The starting design is a nanobody directed at the epsilon chain of ATP synthase from Acidobacterium capsulatum. Every structure and binding outcome described here is a computer prediction, with no experimental measurement behind it.

Target sequence: MAEKKQIQVRLVTPDRILLDVMADAVEVPSKAGYFEAIHGHAPVLAQLWPGEVKVHGATGEGAGQRFLVARGFAEVLPERVTILAEVATTPDKVNHTAAEGLKQHGEELWQQAGDDASKYDAALESIAEAEMLLGSHAQHE

Starting nanobody sequence: EVQLVESGGGLVQAGGSLRLSCVASGIIISKDFMAWYRQPPGNERDWVATIYSEYTNYADSVKGRFTVSRDNAKNTLYLQMNSLEPEDTATYYCWDRKRKIWGQGTLVTVSS

Co-folded model of the target and the binder:
């Protein structure tokens, strides 16, 4: 019988690798909702939605850290998940003033969108990112 | 069968009010990106209002007079139209972005 195997989880920004661990599972925030990947998951390329990458059963450095991500993709393979994020931070590093500015920017885009669906998409993603950042200490309590 | 059905249109005097309904069947529209459009007689279909989650937006010509809302328990989108003007005369359509479907429309006629 096959033993339970871990999956490699990498979180990468344009500048550096922020997380590279073996884990039992990872929950990924995608445009279609959160999904969970374990070893053996069918290949998937998913567009990220602002949210938290939740890593389960990892040991070593970074195992307890919470990563907030936005704007990018998750490449899921049977043995590895690579999360390519333009934004990746931890709750303790959030600049709340910058996050409020991002929220205002998103609301301005919303007001300008009229019937342009792509402008609504951009506005909603900007607002979601800002609200994730502003609510990182009070999420789902 | 997936469809949107508008109702609540009719003849109303200027300054009056109407509430339009858009009932969704075969789908759940909770928090979805939905919009109201209108087509005045002999003219193109114009955007009126958008709702997505709790966010709303309105065309300048209806801002302050029209309110879009949603009742998730009834799977229904509403457009409250106050202070109606003759220029508001049109067939009103609801639109679901996710599925790219339109309702059949409901006619609103505003008389002087």
């Amino acid at each position: 019988m096959a033993e339970k195997k871990q999956i490699q989880v990498r979180l990468v920004t344009p500048d550096r690798i922020l997380l590279d661990v073996m884990a039992d599972a990872v929950e990924v925030p995608s445009k279609a909702g959160y999904f969970e990947a374990i070893h053996g998951h069918a290949p998937v390329l998913a567009q990220l939605w602002p949210g938290e990458v939740k890593v389960h059963g990892a040991t070593g450095e970074g195992a307890g850290q919470r990563f907030l991500v936005a704007r990018g993709f998750a490449e899921v393979l049977p043995e590895r998940v690579t999360i390519l994020a333009e934004v990746a931070t931890t709750p303790d590093k959030v600049n709340h003033t910058a996050a409020e500015g991002l929220k205002q920017h998103g609301e301005e885009l919303w007001q300008q969108a009229g019937d342009d669906a792509s402008k609504y998409d951009a506005a909603l993603e900007s607002i979601a990112e800002a609200e994730m950042l502003l609510g990182s200490h009070a999420q789902h309590e | 069968e997936v469809q949107l059905v508008e109702s609540g249109g009719g003849l109303v005097q200027a300054g009056g009010s109407l509430r339009l309904s858009c009932v969704a069947s075969g789908i759940i529209i909770s928090k979805d990106f939905m919009a109201w459009y209108r087509q005045p007689p002999g003219n193109e279909r114009d955007w009126v209002a958008t709702i997505y989650s709790e966010y709303t937006n309105y065309a300048d010509s209806v801002k302050g007079r029209f309110t879009v809302s949603r009742d998730n328990a009834k799977n229904t989108l509403y457009l409250q139209m106050n202070s109606l003007e003759p220029e508001d005369t049109a067939t009103y359509y609801c639109w679901d972005r996710k599925r790219k479907i339109w309702g059949q429309g409901t006619l609103v006629t505003v008389s002087s």

Residues are numbered sequentially along each chain, without an antibody numbering scheme. The nanobody sits against two helices of the target and the loop joining them, with CDR2 making most of the contact. Its Thr50, Tyr52, Tyr55, Thr56 and Asn57 gather around the target's Trp110, while Phe33 of CDR1 rests on the target's Tyr120. Trp47, in the nanobody framework, lies against the target loop at Gly114 and Asp115, and Arg97 of CDR3 pairs with the target's Asp121. Each variant is made from the best design so far, called the parent, and is compared with it.

The first mutation is N57F. In the parent, the nanobody's Asn57 packs against the target's Trp110 and Gln111, hydrogen bonds to their backbone, and also bonds to the target's Tyr120. The variant scores far below the parent. It has no reliable pose, so its contacts cannot be read, but a phenyl ring is bulkier than an amide and cannot replace its hydrogen bonds, which probably explains the loss.

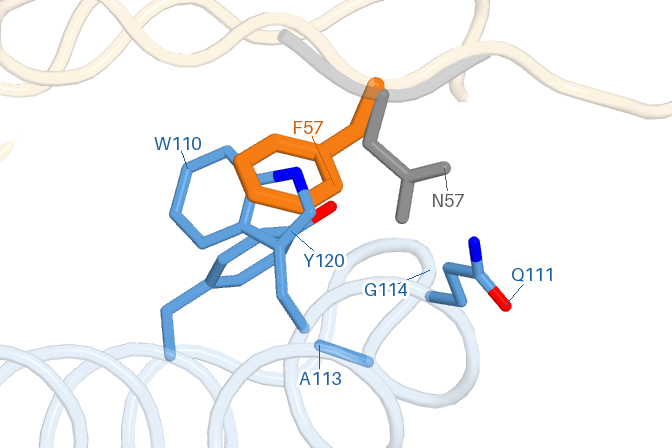
N57F laid onto the parent's pose near the target's Trp110, Gln111 and Tyr120, with the old side chain gray, the new one orange and target residues blue. Each close-up shows one of several predicted models, with close polar atoms joined by dashes; the description keeps to bonds found in a majority of the models.

N57K replaces the same hydrogen-bonding asparagine with a long, positively charged side chain. This is predicted to diminish binding, and the complex becomes uncertain. Lysine can donate hydrogen bonds, but its amine lies farther from the main chain and may overshoot the target backbone.

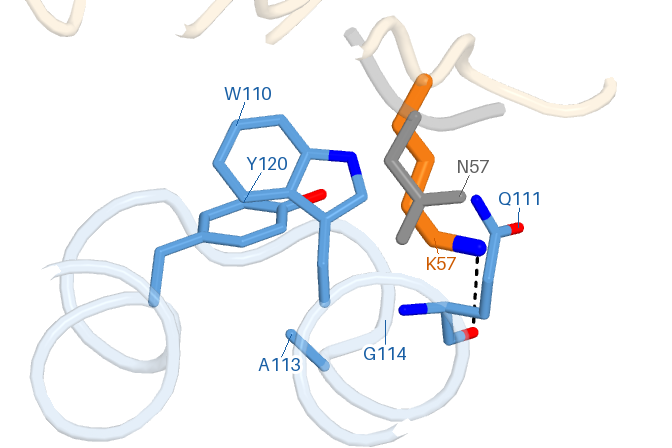
N57K beside the target's Trp110, Gln111 and Tyr120.

The next variant combines F33K, Y55L and N57R. Besides Asn57, it alters Phe33, which leans on the target's Tyr120, and Tyr55, which packs against the target's Trp110 and Ile127 and hydrogen bonds to Glu131. Predicted binding falls sharply, and no dependable pose emerges. Putting charges beside the target's aromatic rings while removing a tyrosine could hurt in several ways, and the effects cannot be separated.

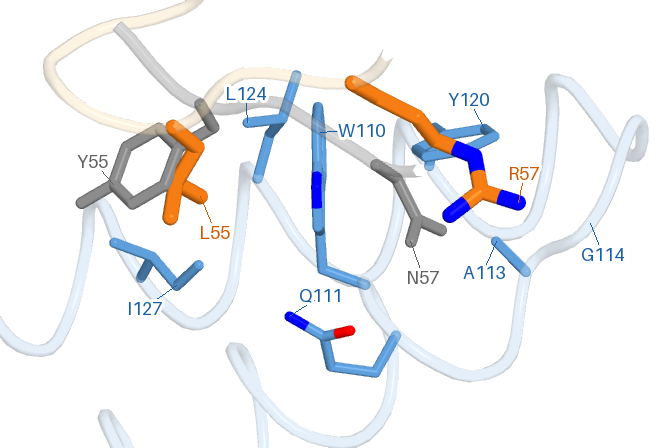
N57R and Y55L, with the target's Trp110, Gln111, Tyr120, Leu124 and Ile127.

Y52W, Y55M and N57L together rework CDR2. The parent's Tyr52 touches the target's Trp110 and Leu124, while Tyr55 and Asn57 supply both packing and hydrogen bonds. This variant also scores far below the parent, with its placement unresolved. Methionine and leucine cannot reproduce those polar contacts, a plausible cause, although the result assigns no blame to any single mutation.

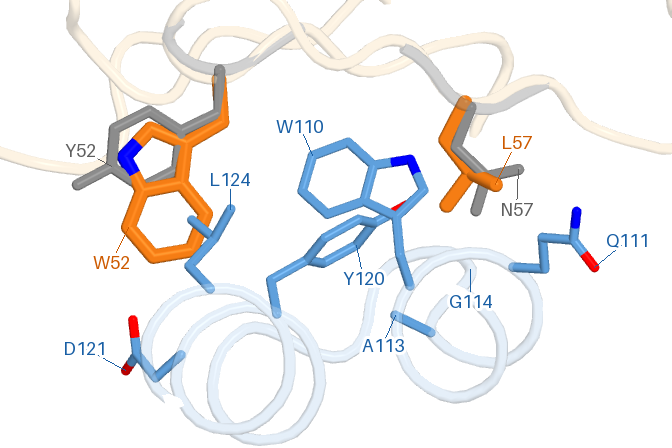
N57L and Y52W laid onto the parent's pose, near the target's Trp110, Gln111, Tyr120 and Leu124.

In CDR3, R97Y replaces the arginine that forms a salt bridge with the target's Asp121. The mutation is predicted to diminish binding, and the nanobody no longer docks convincingly. Tyrosine has a polar hydroxyl but no positive charge, so the likely cost is the lost pairing with the aspartate.

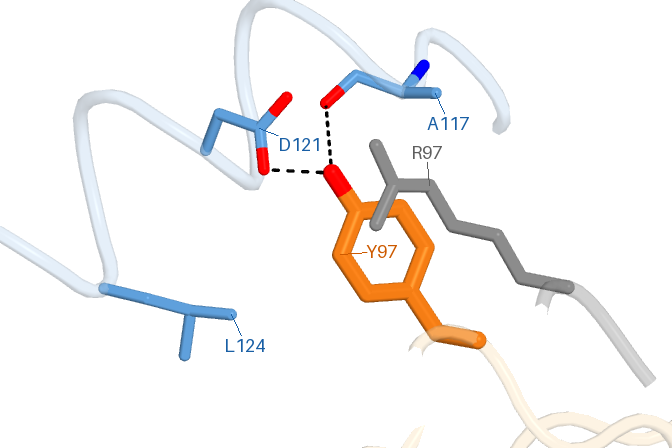
R97Y near the target's Ala117, Asp121 and Leu124.

Another variant carries T50P, Y55V and R97S. In the parent, Thr50 packs against the target's Trp110 and Tyr120 and hydrogen bonds to the latter, Tyr55 spans Trp110, Ile127 and Glu131, and Arg97 holds Asp121. The result is a large drop in predicted binding, without a trustworthy pose. Proline may distort the strand entering CDR2, valine has little reach, and serine cannot form a salt bridge. Any of these could contribute.

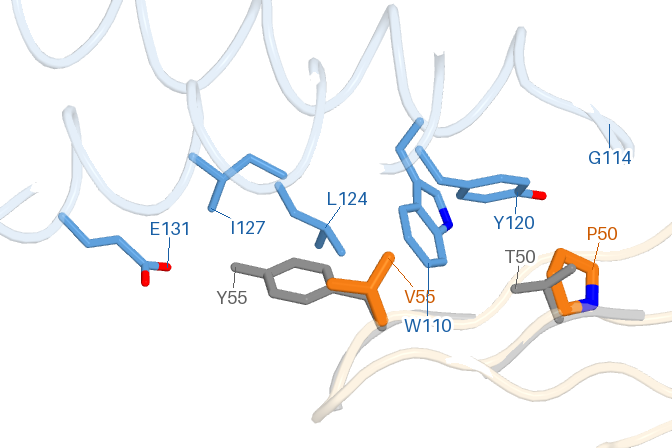
Y55V and T50P laid onto the parent's pose, with the target's Trp110, Tyr120, Ile127 and Glu131.

R97F exchanges the nanobody's partner for the target's Asp121 for a purely hydrophobic ring. It scores below the parent and yields no clear binding mode. With or without a hydroxyl, an aromatic side chain seems a poor substitute for charge here.

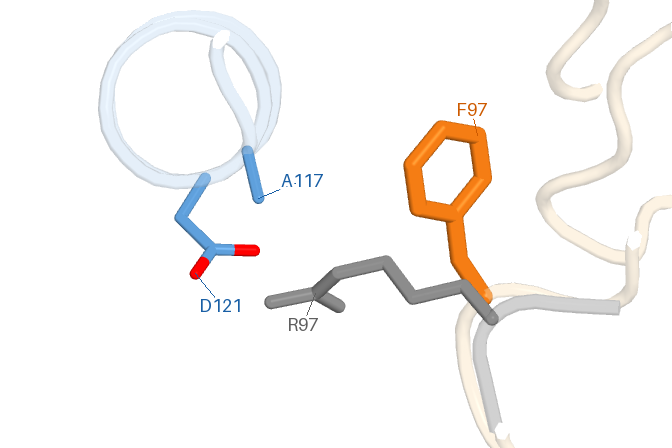
R97F beside the target's Ala117 and Asp121.

Y55D changes only the tyrosine that lies on the target's Trp110 and Ile127 and bonds to Glu131. Predicted binding is diminished, and the pose is doubtful. Aspartate gives up the ring's packing surface and would bring a negative charge toward a glutamate, and either could account for the outcome.

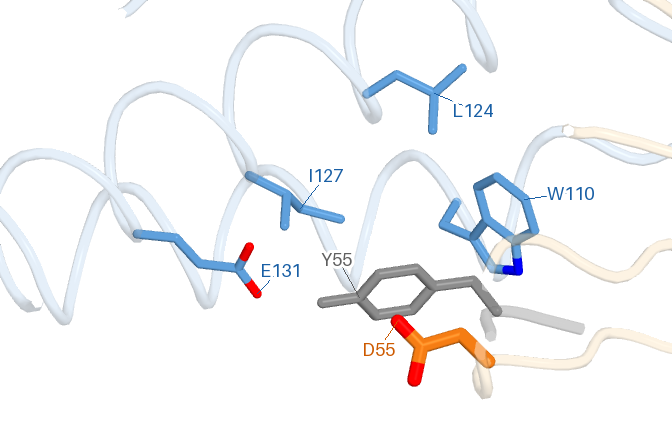
Y55D among the target's Trp110, Leu124, Ile127 and Glu131.

Y55D next appears with Y52F and T56M. These remove the hydroxyl from Tyr52, which contacts the target's Trp110 and Leu124, and replace Thr56, whose backbone hydrogen bonds to Trp110. The combination scores far below the parent and cannot be placed with confidence. Since Y55D alone costs less, one or both of the added mutations probably contribute, though the parent's contacts do not show how.

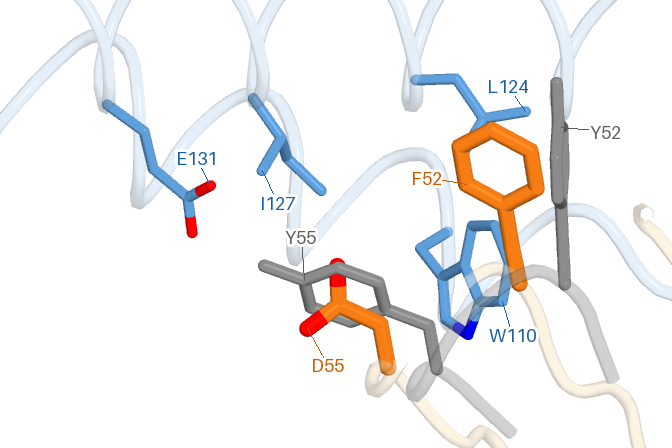
Y55D and Y52F, with the target's Trp110, Leu124, Ile127 and Glu131.

N57Q keeps the amide that bonds to the target's Tyr120 and to the backbone of Trp110 and Gln111, but extends it by one methylene group. The variant scores below the parent, again without a settled pose. This suggests that the position of the amide matters as well as its chemistry.

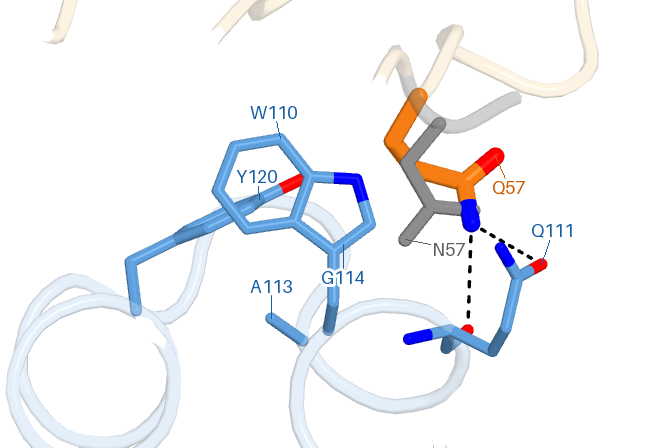
N57Q near the target's Trp110, Gln111 and Tyr120.

I28N, Y55N and N57A pair a change at Ile28, a CDR1 residue with no consistent target contact, with smaller side chains at two of the nanobody's contacts with Trp110. Together they are predicted to diminish binding, and the docking is uncertain. Losing the Tyr55 ring and the Asn57 amide is the likeliest cause, but the role of I28N remains unknown.

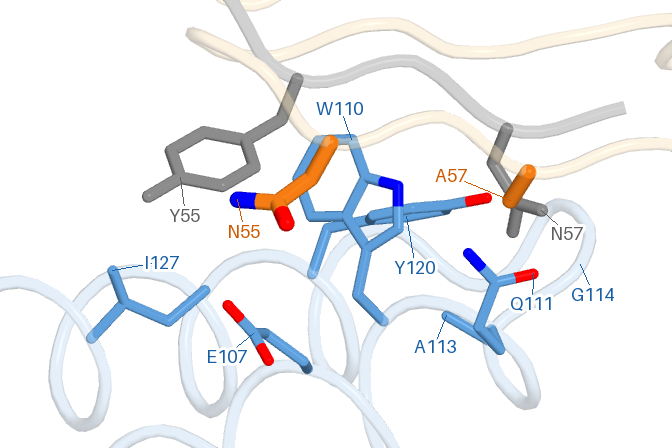
N57A and Y55N, with the target's Trp110, Gln111, Tyr120 and Ile127.

S53K alters a CDR2 serine that makes no steady contact with the target. This variant scores above the parent. The new Lys53 forms a salt bridge with the target's Glu131, so the gain probably comes from a long, positive side chain reaching an acidic group from a previously unused position. The nanobody's Glu54 now also lies close to Glu131, a pairing of like charges that the lysine may help offset. The S53K design becomes the parent.

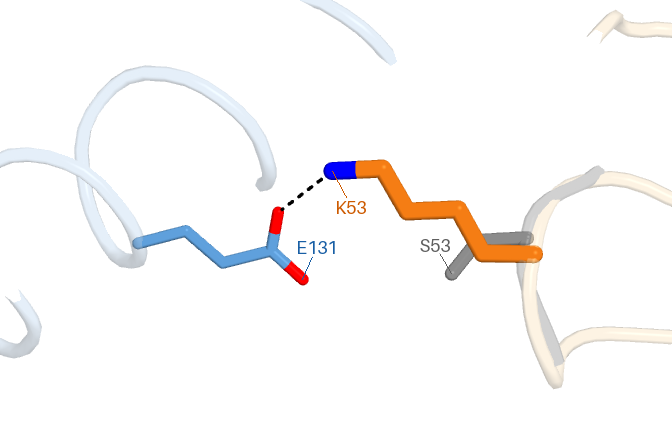
S53K and the target's Glu131, with the previous nanobody laid onto the new pose.

N57Q is now made in the parent carrying Lys53, where Asn57 packs against the target's Trp110 and hydrogen bonds to its backbone and to Tyr120. The variant scores far below this parent and has no credible pose. The added salt bridge apparently cannot compensate for a displaced amide.

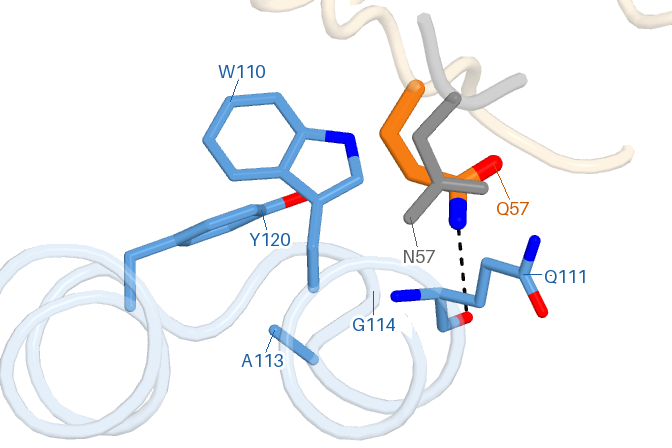
N57Q in the Lys53 background, near the target's Trp110, Gln111 and Tyr120.

N57G removes the side chain altogether from this contact with the target's Trp110 and Tyr120. It is predicted to diminish binding, leaving the nanobody's position unclear. Glycine cannot crowd the target, so excess bulk cannot be the whole story at position 57. The reading that fits all the substitutions is that asparagine puts hydrogen-bonding groups at just the distance this site needs.

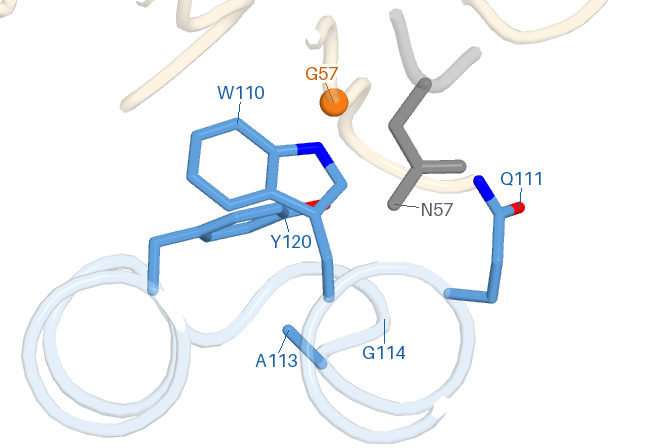
N57G beside the target's Trp110, Gln111 and Tyr120.

Y52W, on its own, enlarges the nanobody ring that packs against the target's Trp110 and Leu124. The mutation is predicted to boost binding. Trp52 keeps these contacts and also reaches the target's Ile127, so the broader indole probably covers the hydrophobic patch more fully. Y52W was also part of the poorly scoring variant with Y55M and N57L, a reminder that a combination can conceal a useful mutation. The design with Trp52 and Lys53 is the new parent.

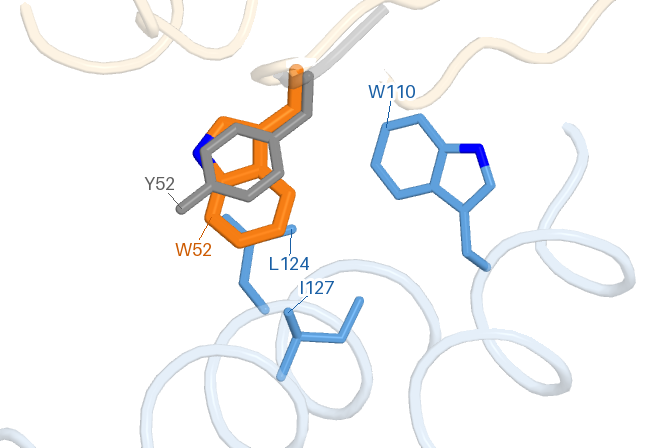
Y52W with the target's Trp110, Leu124 and Ile127.

F33L swaps an aromatic side chain for an aliphatic one in CDR1, where the parent's Phe33 now touches the target's Trp110, Tyr120 and Leu124. The variant scores about level with the parent. Leu33 packs against the same residues, which suggests that hydrophobic bulk matters more here than aromatic character. With no gain, the parent keeps Phe33.

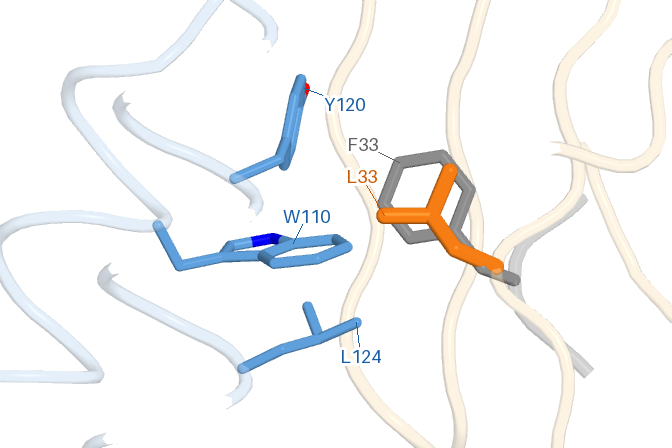
F33L among the target's Trp110, Tyr120 and Leu124.

T50M, I51V and R97K are introduced together. In the parent, Thr50 packs against the target's Trp110 and Tyr120, Ile51 only grazes Trp110, and Arg97 pairs with Asp121. The variant scores above the parent. Met50 retains the threonine's packing partners and extends to the target's Asp115 and Ala117, while Val51 remains marginal. Lys97 preserves the salt bridge and also packs against Ala117, as does the nanobody's unchanged Trp95. Fuller packing around Ala117 with the charge pair intact is a plausible explanation, but no mutation can be credited individually. All three are carried forward.

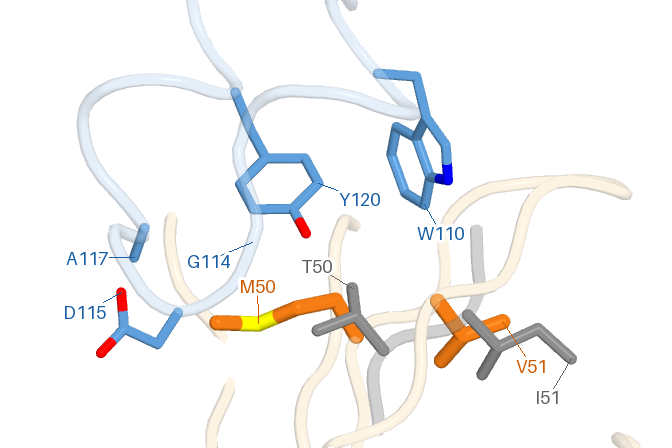
T50M and I51V, with the target's Trp110, Asp115, Ala117 and Tyr120.

This last variant is the best design overall, carrying T50M, I51V, Y52W, S53K and R97K. It scores far above the starting nanobody, although its interface is predicted with only moderate confidence.

Final nanobody sequence: EVQLVESGGGLVQAGGSLRLSCVASGIIISKDFMAWYRQPPGNERDWVAMVWKEYTNYADSVKGRFTVSRDNAKNTLYLQMNSLEPEDTATYYCWDKKRKIWGQGTLVTVSS

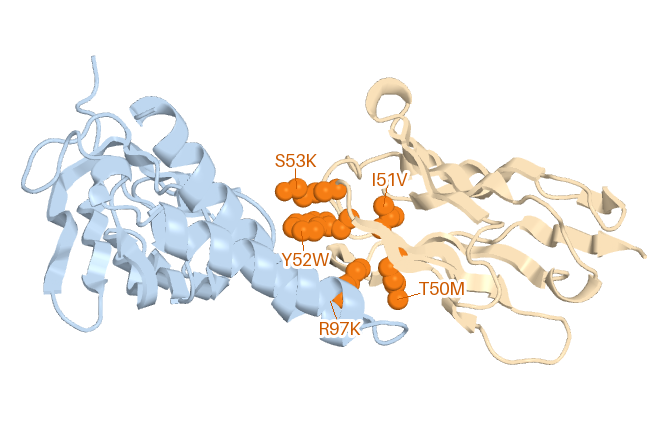
The whole final complex, with the target pale blue, the nanobody pale orange and the side chains that differ from the start shown as orange spheres.

For this target, the predictions favor a binder that covers the hydrophobic surface formed by Trp110, Tyr120, Leu124 and Ile127 and supplies positive charges to the acidic residues beside it. On the nanobody, that means tryptophan at 52, a hydrophobic side chain such as phenylalanine or leucine at 33, and tyrosine at 55, which in the final model packs against the target's Trp110 and Ile127 and hydrogen bonds to Glu107. Methionine at 50 and the framework's Trp47 extend the packing toward the target loop, though the methionine is seen only in combination. Lysine at 53 meets the target's Glu131, and lysine or arginine at 97 meets Asp121. Asparagine is favored at 57 for its bonds to the target's Tyr120 and the Trp110 backbone, next to the main-chain bond from Thr56.

The predictions argue against replacing Asn57, even with glutamine, against an uncharged residue at 97, and against trading Tyr55 for an acidic or smaller side chain, although only aspartate is tested there alone. They favor keeping these anchors while adding packing and complementary charge around them.